# Fitting a minibinder to the loop and tail of a FeoA-like protein

The surface covered by this binder had two main parts: a loop with a pair of leucines and several polar neighbours, and a C-terminal tail with three consecutive tryptophans among arginines. Both belonged to a bacterial ferrous iron transporter FeoA-like domain-containing protein.

Target sequence: MKLSQIKIGQRFRVLKVDSEGEIGKRLVEMGFVFGAEGRVIRVALLGDPIQICLGGYNISIRKSEAEKIIVEQLPECRKIRNRHGRRWWWNR

Starting binder, a helical design of 85 residues: GEEEEVIELLRKTKFSEEAISEFKTLFDIVKNGSKGAKKKAKKELEEFLEQAKEDYEFTKQNNADPESIEKALYFIDLLKKIISQ

Predicted complex (target, then binder):
């Protein structure tokens, strides 16, 4: 599945970068290599950009870049309590 | 109207129909509700507006596509207009 399809709070493992040239090189340099694990931390309201934690540090990528990153979703994770005082529809 | 434009943007971002229905309800209350209901609905929309402003800053600071930055700002403008009626 594509990294752009991972929802906020979900974990993933990188399988490959499906892009060549400078874009692919940049993504690999950022740490998107086979077996790298991360978590989606934040998704902008309109879907771009996407902030993740990858290898212990936070990075933000464009939705178009996340569409080039092939991942598998990892098992999560305790149920996150509802967003007290915040609209839960914010991150759908 | 502004309400319909907000709903259209939300649908393009894959908000659930349940979430969209809640926005429609809030918009209707702001327009047609009792004085107390309007005040409560506007307060809820103001909380969402503050989140939209934070989202706009996040979008700007993280080198999103220019179109995405512009849409985030436009979304804020629509919400402001709805709340101010």

Every structure and effect described here was computed rather than measured, with each outcome resting on how a model rated the predicted interface.

At the start, the binder's third helix lay across target A44, L45 and P49, and the loop after that helix met target D48, S60 and R62. Binder F15, F23, F48 and Q51 touched the tail tryptophans. Each mutant was made from the best design so far, called the working design, and compared with it.

## The third helix and the loop after it

Our calculations indicated that L26V+D55E disfavored complex formation. Binder D55, in the third helix, had rested against target A44, L45 and W90 and hydrogen-bonded to the L45 backbone, whereas L26, in the second helix, had no steady target contact. Glutamate's extra carbon may have spoiled the reach of that bond, but the mutant could not be placed reliably, and L26V may have shared the blame.

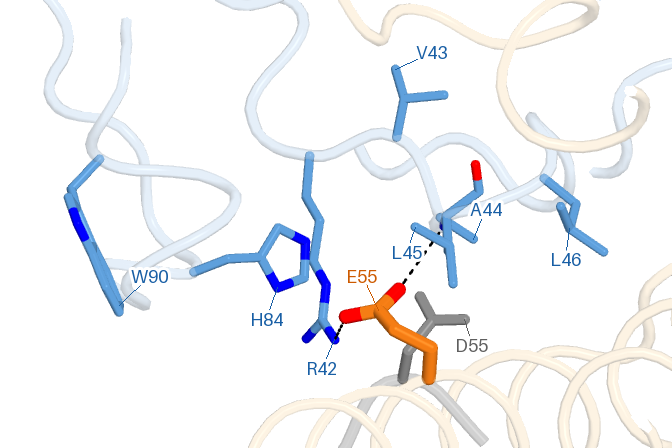
D55E beside target A44, L45 and W90, with the old side chain in gray, the new one in orange and target residues in blue. Here and below, any dashes link polar atoms that lie close in one sampled model; the text goes by what most predictions agree on, which may be fewer bonds.

Per the model, D65H probably did not alter affinity. In the binder's loop, D65 had formed a salt bridge with target R62 while sitting near the like charge of target D48. Histidine lost both the attraction and the repulsion, which may have offset each other, and kept the backbone hydrogen bond to D48. The working design stayed as it was.

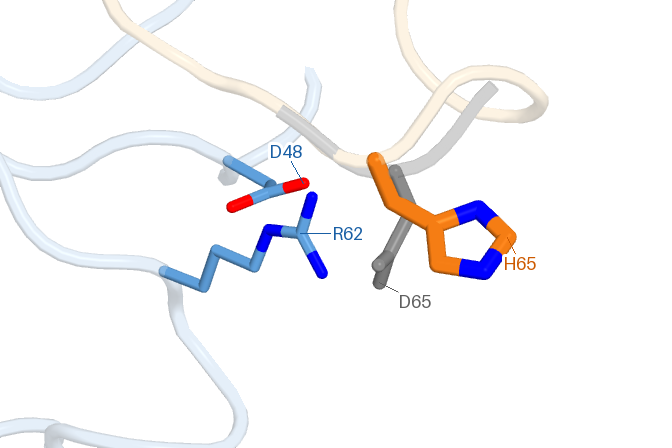
D65H with target D48 and R62.

When A52L+F58D was introduced, the predicted verdict was impaired binding. Binder A52 had only grazed target W90, but F58, further along the third helix, had covered target R42, A44, P49 and Q51. A small, charged aspartate was probably a poor substitute for that broad ring, although the bulkier leucine could also have interfered. No dependable bound structure emerged to settle it.

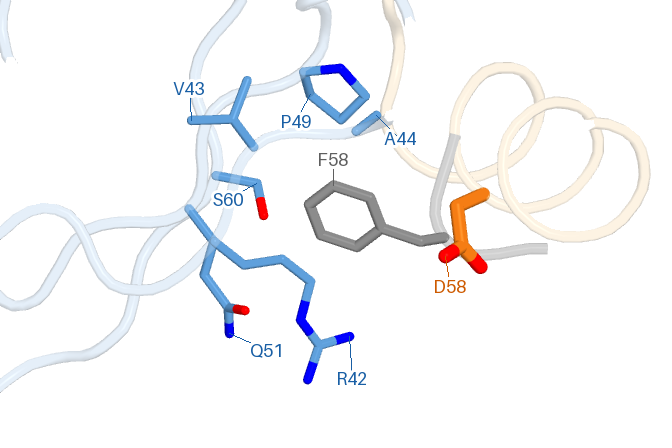
F58D among target R42, A44, P49 and Q51.

The modelled interaction of the A64V mutant lost strength against the working design. Binder A64 had tucked its methyl group against target D48 and P49. The mutant's position on the target was uncertain, but one reading is that this part of the loop had too little room for a branched side chain.

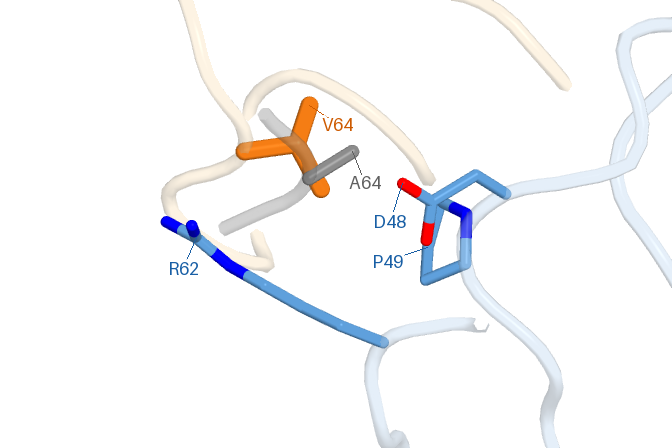
A64V near target D48, P49 and R62.

Q51W was expected to leave binding as it was. Binder Q51, in the third helix, had touched only target W90, while tryptophan reached L45 and W89 too. Elsewhere, binder L26 and E44 picked up contacts with target W88, and binder N63 gained a hydrogen bond to target R62. These additions did not explain the flat result, and the mutation was not kept.

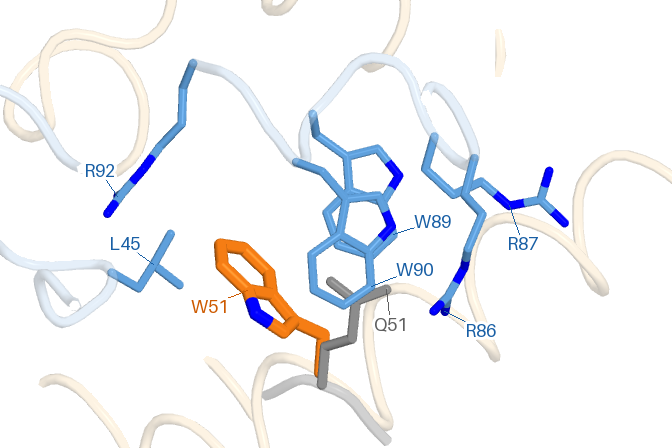
Q51W with target L45, W89 and W90.

Compared with the working design, F58K+N62Y produced looser predicted binding. Lysine removed the ring that had spanned target R42 and P49, and tyrosine replaced a loop asparagine that had touched target P49 and hydrogen-bonded to target S60. Either loss could have mattered, and the model found no convincing arrangement for the complex.

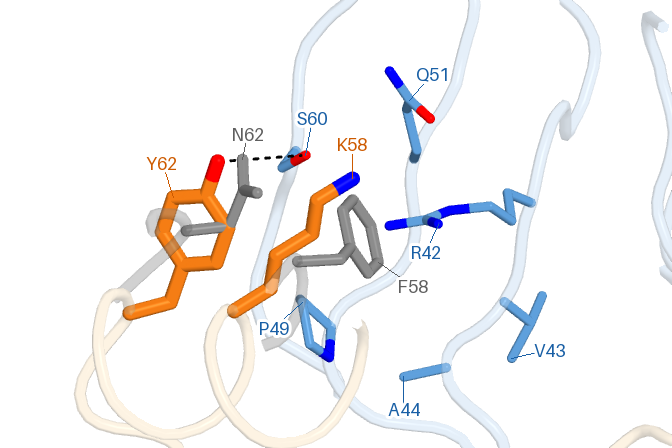
F58K+N62Y near target R42, A44, P49, Q51 and S60.

Our calculations indicated that N62R alone disfavored complex formation. Again there was no trustworthy placement. A long, positive arginine may have been unable to reproduce the asparagine's short link to target S60, especially with the target's own R62 nearby.

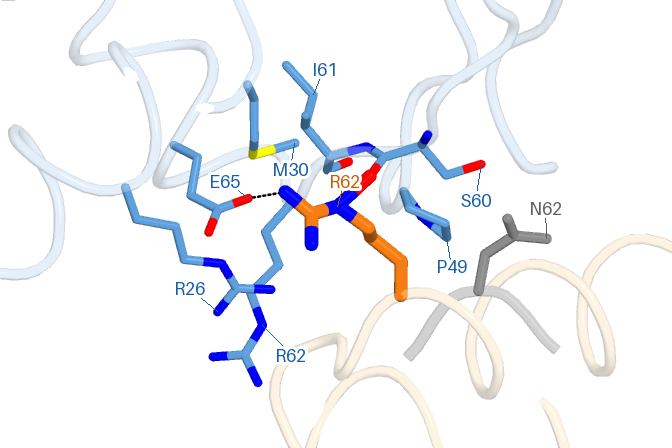
N62R with target P49, S60 and R62.

Per the model, A52S+D65A probably boosted affinity, and this mutant became the working design. Binder S52 only brushed target L45 and W90. Binder A65 kept the backbone hydrogen bond to target D48 while shedding both the repulsion from it and the salt bridge to target R62, and binder N62 lost contact with target P49. Since histidine had removed the same charge without benefit, charge relief alone seemed an incomplete explanation, and this pair could not show which mutation helped.

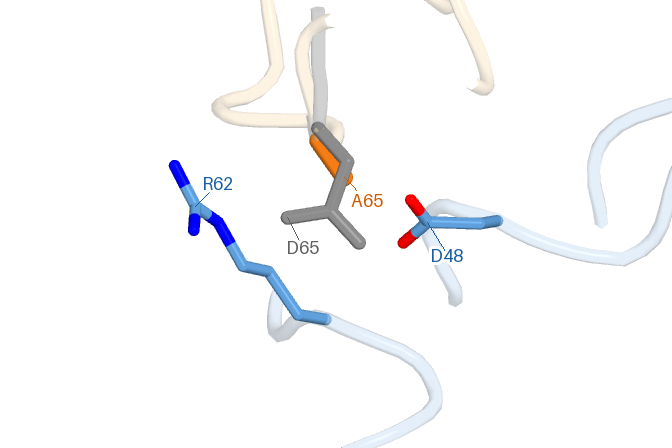
D65A beside target D48 and R62.

## The leucine pair and the edge of the tail

With D55N+A72L, the computed verdict was severe impairment. Binder D55 had held the backbone of target L45, and A72, in the fourth helix, had made only glancing contact with target L46. Asparagine preserved aspartate's size but changed its charge and hydrogen bonding, while leucine may have crowded its surroundings. The mutant had no reliable bound structure, and the two effects could not be separated.

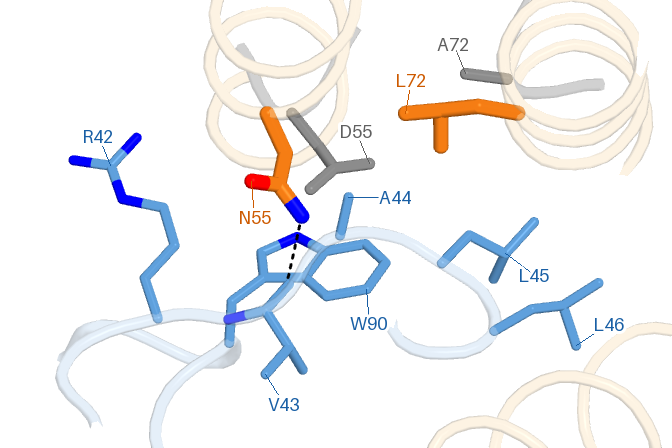
D55N+A72L near target A44, L45, L46 and W90.

The E22D mutant kept the predicted strength of the working design. Binder E22, in the second helix, had paired with target R87 at the start but by now formed a salt bridge with R92. The shorter aspartate preserved that bridge, suggesting that either acid could serve, although binder F23 lost contact with target W89. The mutation was set aside.

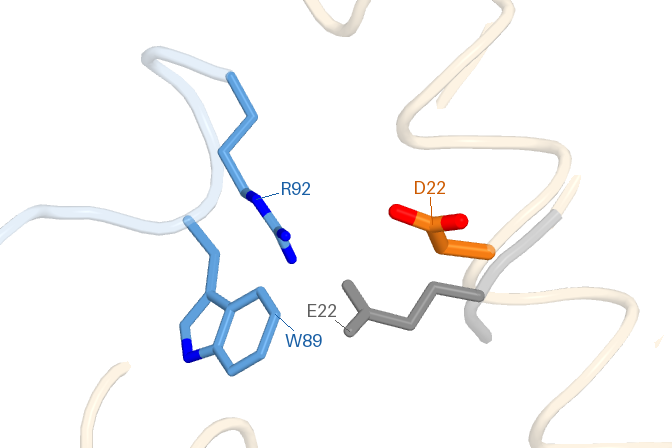
E22D with target W89 and R92.

Q51P+T59V was expected to weaken binding greatly. Binder Q51 had been lying against target W89 and W90 and hydrogen-bonding to the W89 backbone, while T59 touched target P49. Proline lacks the backbone hydrogen that a helix relies on, so it plausibly distorted the third helix. The model could not position this mutant with confidence, however, and T59V was never tested alone.

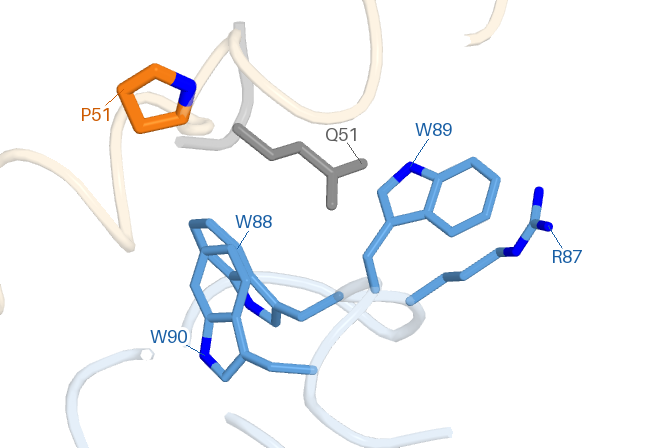
Q51P laid onto the earlier design's pose, beside target R87, W88, W89 and W90.

Against the working design, F15N gave roughly equivalent predicted binding. Binder F15, in the loop after the first helix, had contacted target L45, W89 and W90. Asparagine retained only W90 but hydrogen-bonded to the backbone of target N91, while binder S16 and A19 gained contacts with target R92. The new contacts may have compensated for the lost ring. The working design kept F15.

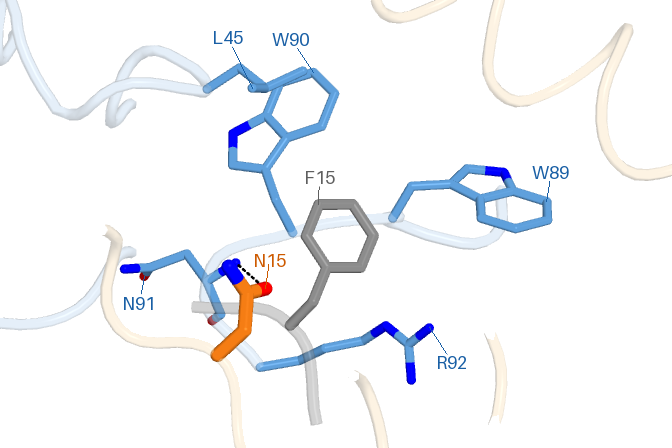
F15N among target L45, W89, W90, N91 and R92.

## The charged patch at target D48 and R62

Our calculations indicated that A65D disfavored complex formation, so alanine stayed. Restoring aspartate brought back the salt bridge to target R62 and the like charge beside D48, along with contacts from binder T13 to target L45 and from binder N62 to target P49. Because S52 remained, this reversal isolated a benefit of alanine at position 65. Taken with the neutral histidine result, it suggested that the site suited a residue that was both small and uncharged.

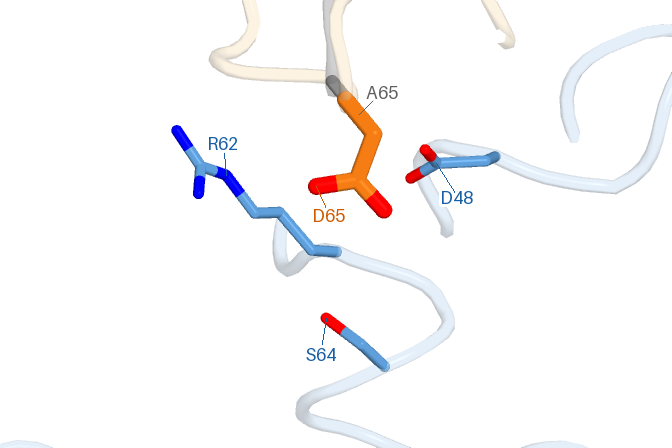
A65D with target D48, R62 and S64.

## The tryptophan tail

Per the model, Q51Y probably boosted affinity, and it was carried forward. Tyrosine lay against target W90 and gave up glutamine's contacts with W89. Meanwhile, binder A19 and F23 gained contact with target W88, and binder F15 lost W90. The benefit may have come from a different seating of the tail. An aromatic ring was evidently not enough in itself, since tryptophan had been neutral here in the starting design.

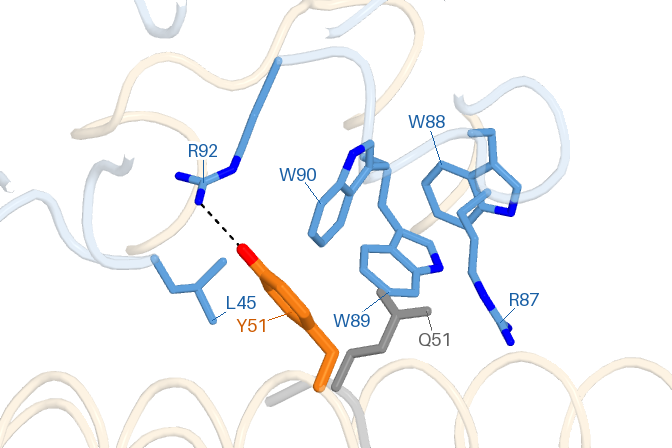
Q51Y near target L45, W88, W89 and W90.

When A19T was introduced, the predicted verdict was essentially no change. Binder A19, in the second helix, had touched target W88, and the larger threonine also reached W89. That extra contact apparently added little, and the working design retained alanine.

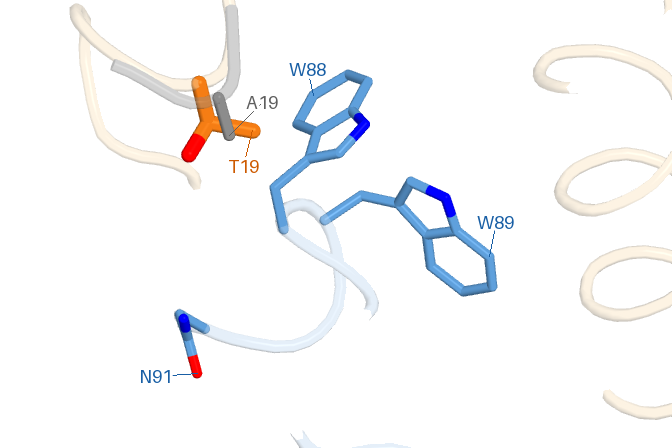
A19T with target W88, W89 and N91.

The modelled interaction of the F15W mutant gained strength over the working design, which it replaced. Like the phenylalanine just before it, tryptophan contacted target L45, W89 and R92, but it also hydrogen-bonded to the L45 backbone. Its ring NH, a donor that phenylalanine lacks, offered a likely reason for the gain, which came despite binder K71 losing contact with target L46.

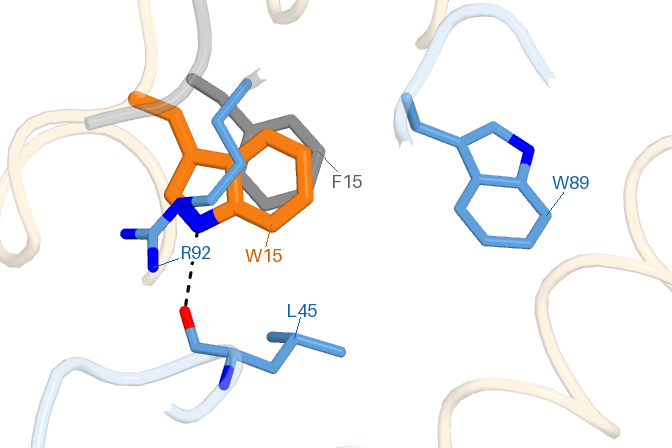
F15W beside target L45, W89 and R92.

T13A+A19T was expected to improve binding, and both mutations were kept. In the first helix, binder A13 still touched target L46 but lost the backbone hydrogen bond that T13 had made to target R92. Where binder A19 had by now only skimmed target W88 and R92, T19 settled against both and W89 as well. Binder Y51 also gained a hydrogen bond to R92. A19T had been neutral before W15 arrived and T13A was never tried alone, so the credit could belong to either or both.

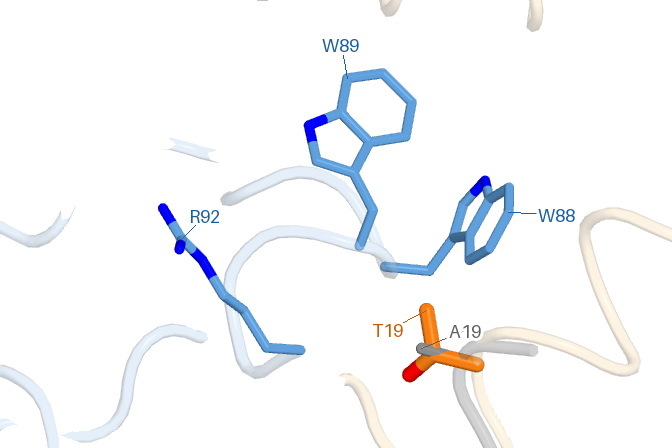
A19T with target W88, W89 and R92.

## The whole interface

The best design carried T13A+F15W+A19T+Q51Y+A52S+D65A. Its predicted binding was far better than that of the starting design, and its interface was modelled with confidence.

Final sequence: GEEEEVIELLRKAKWSEETISEFKTLFDIVKNGSKGAKKKAKKELEEFLEYSKEDYEFTKQNNAAPESIEKALYFIDLLKKIISQ

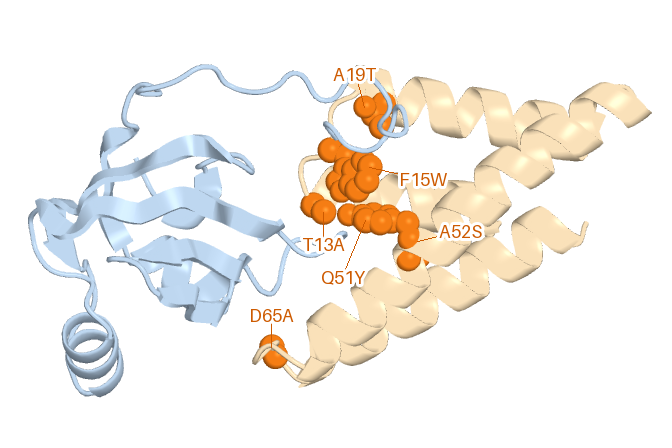
The final complex, with the target in pale blue, the binder in pale orange and the side chains that differ from the start as orange spheres.

Around the target's leucine loop, the predictions favored hydrophobic cover combined with hydrogen bonds to the backbone. Binder W15 and D55 both bonded to the backbone of target L45, while F48, Y51 and F75 surrounded that leucine and F58 spread over target R42, A44, P49 and Q51. Near target D48, S60 and R62, they favored compact binder residues: asparagine at 62 and alanine at 64 and 65. Against the tail, they favored W15 and Y51, accompanied by T19 and F23.

The predictions argued against valine at binder position 64, arginine at 62 and aspartate at 65, even though that aspartate made a salt bridge. They also discouraged replacing D55 or F58 and putting proline in the third helix, although those warnings came only from paired mutations.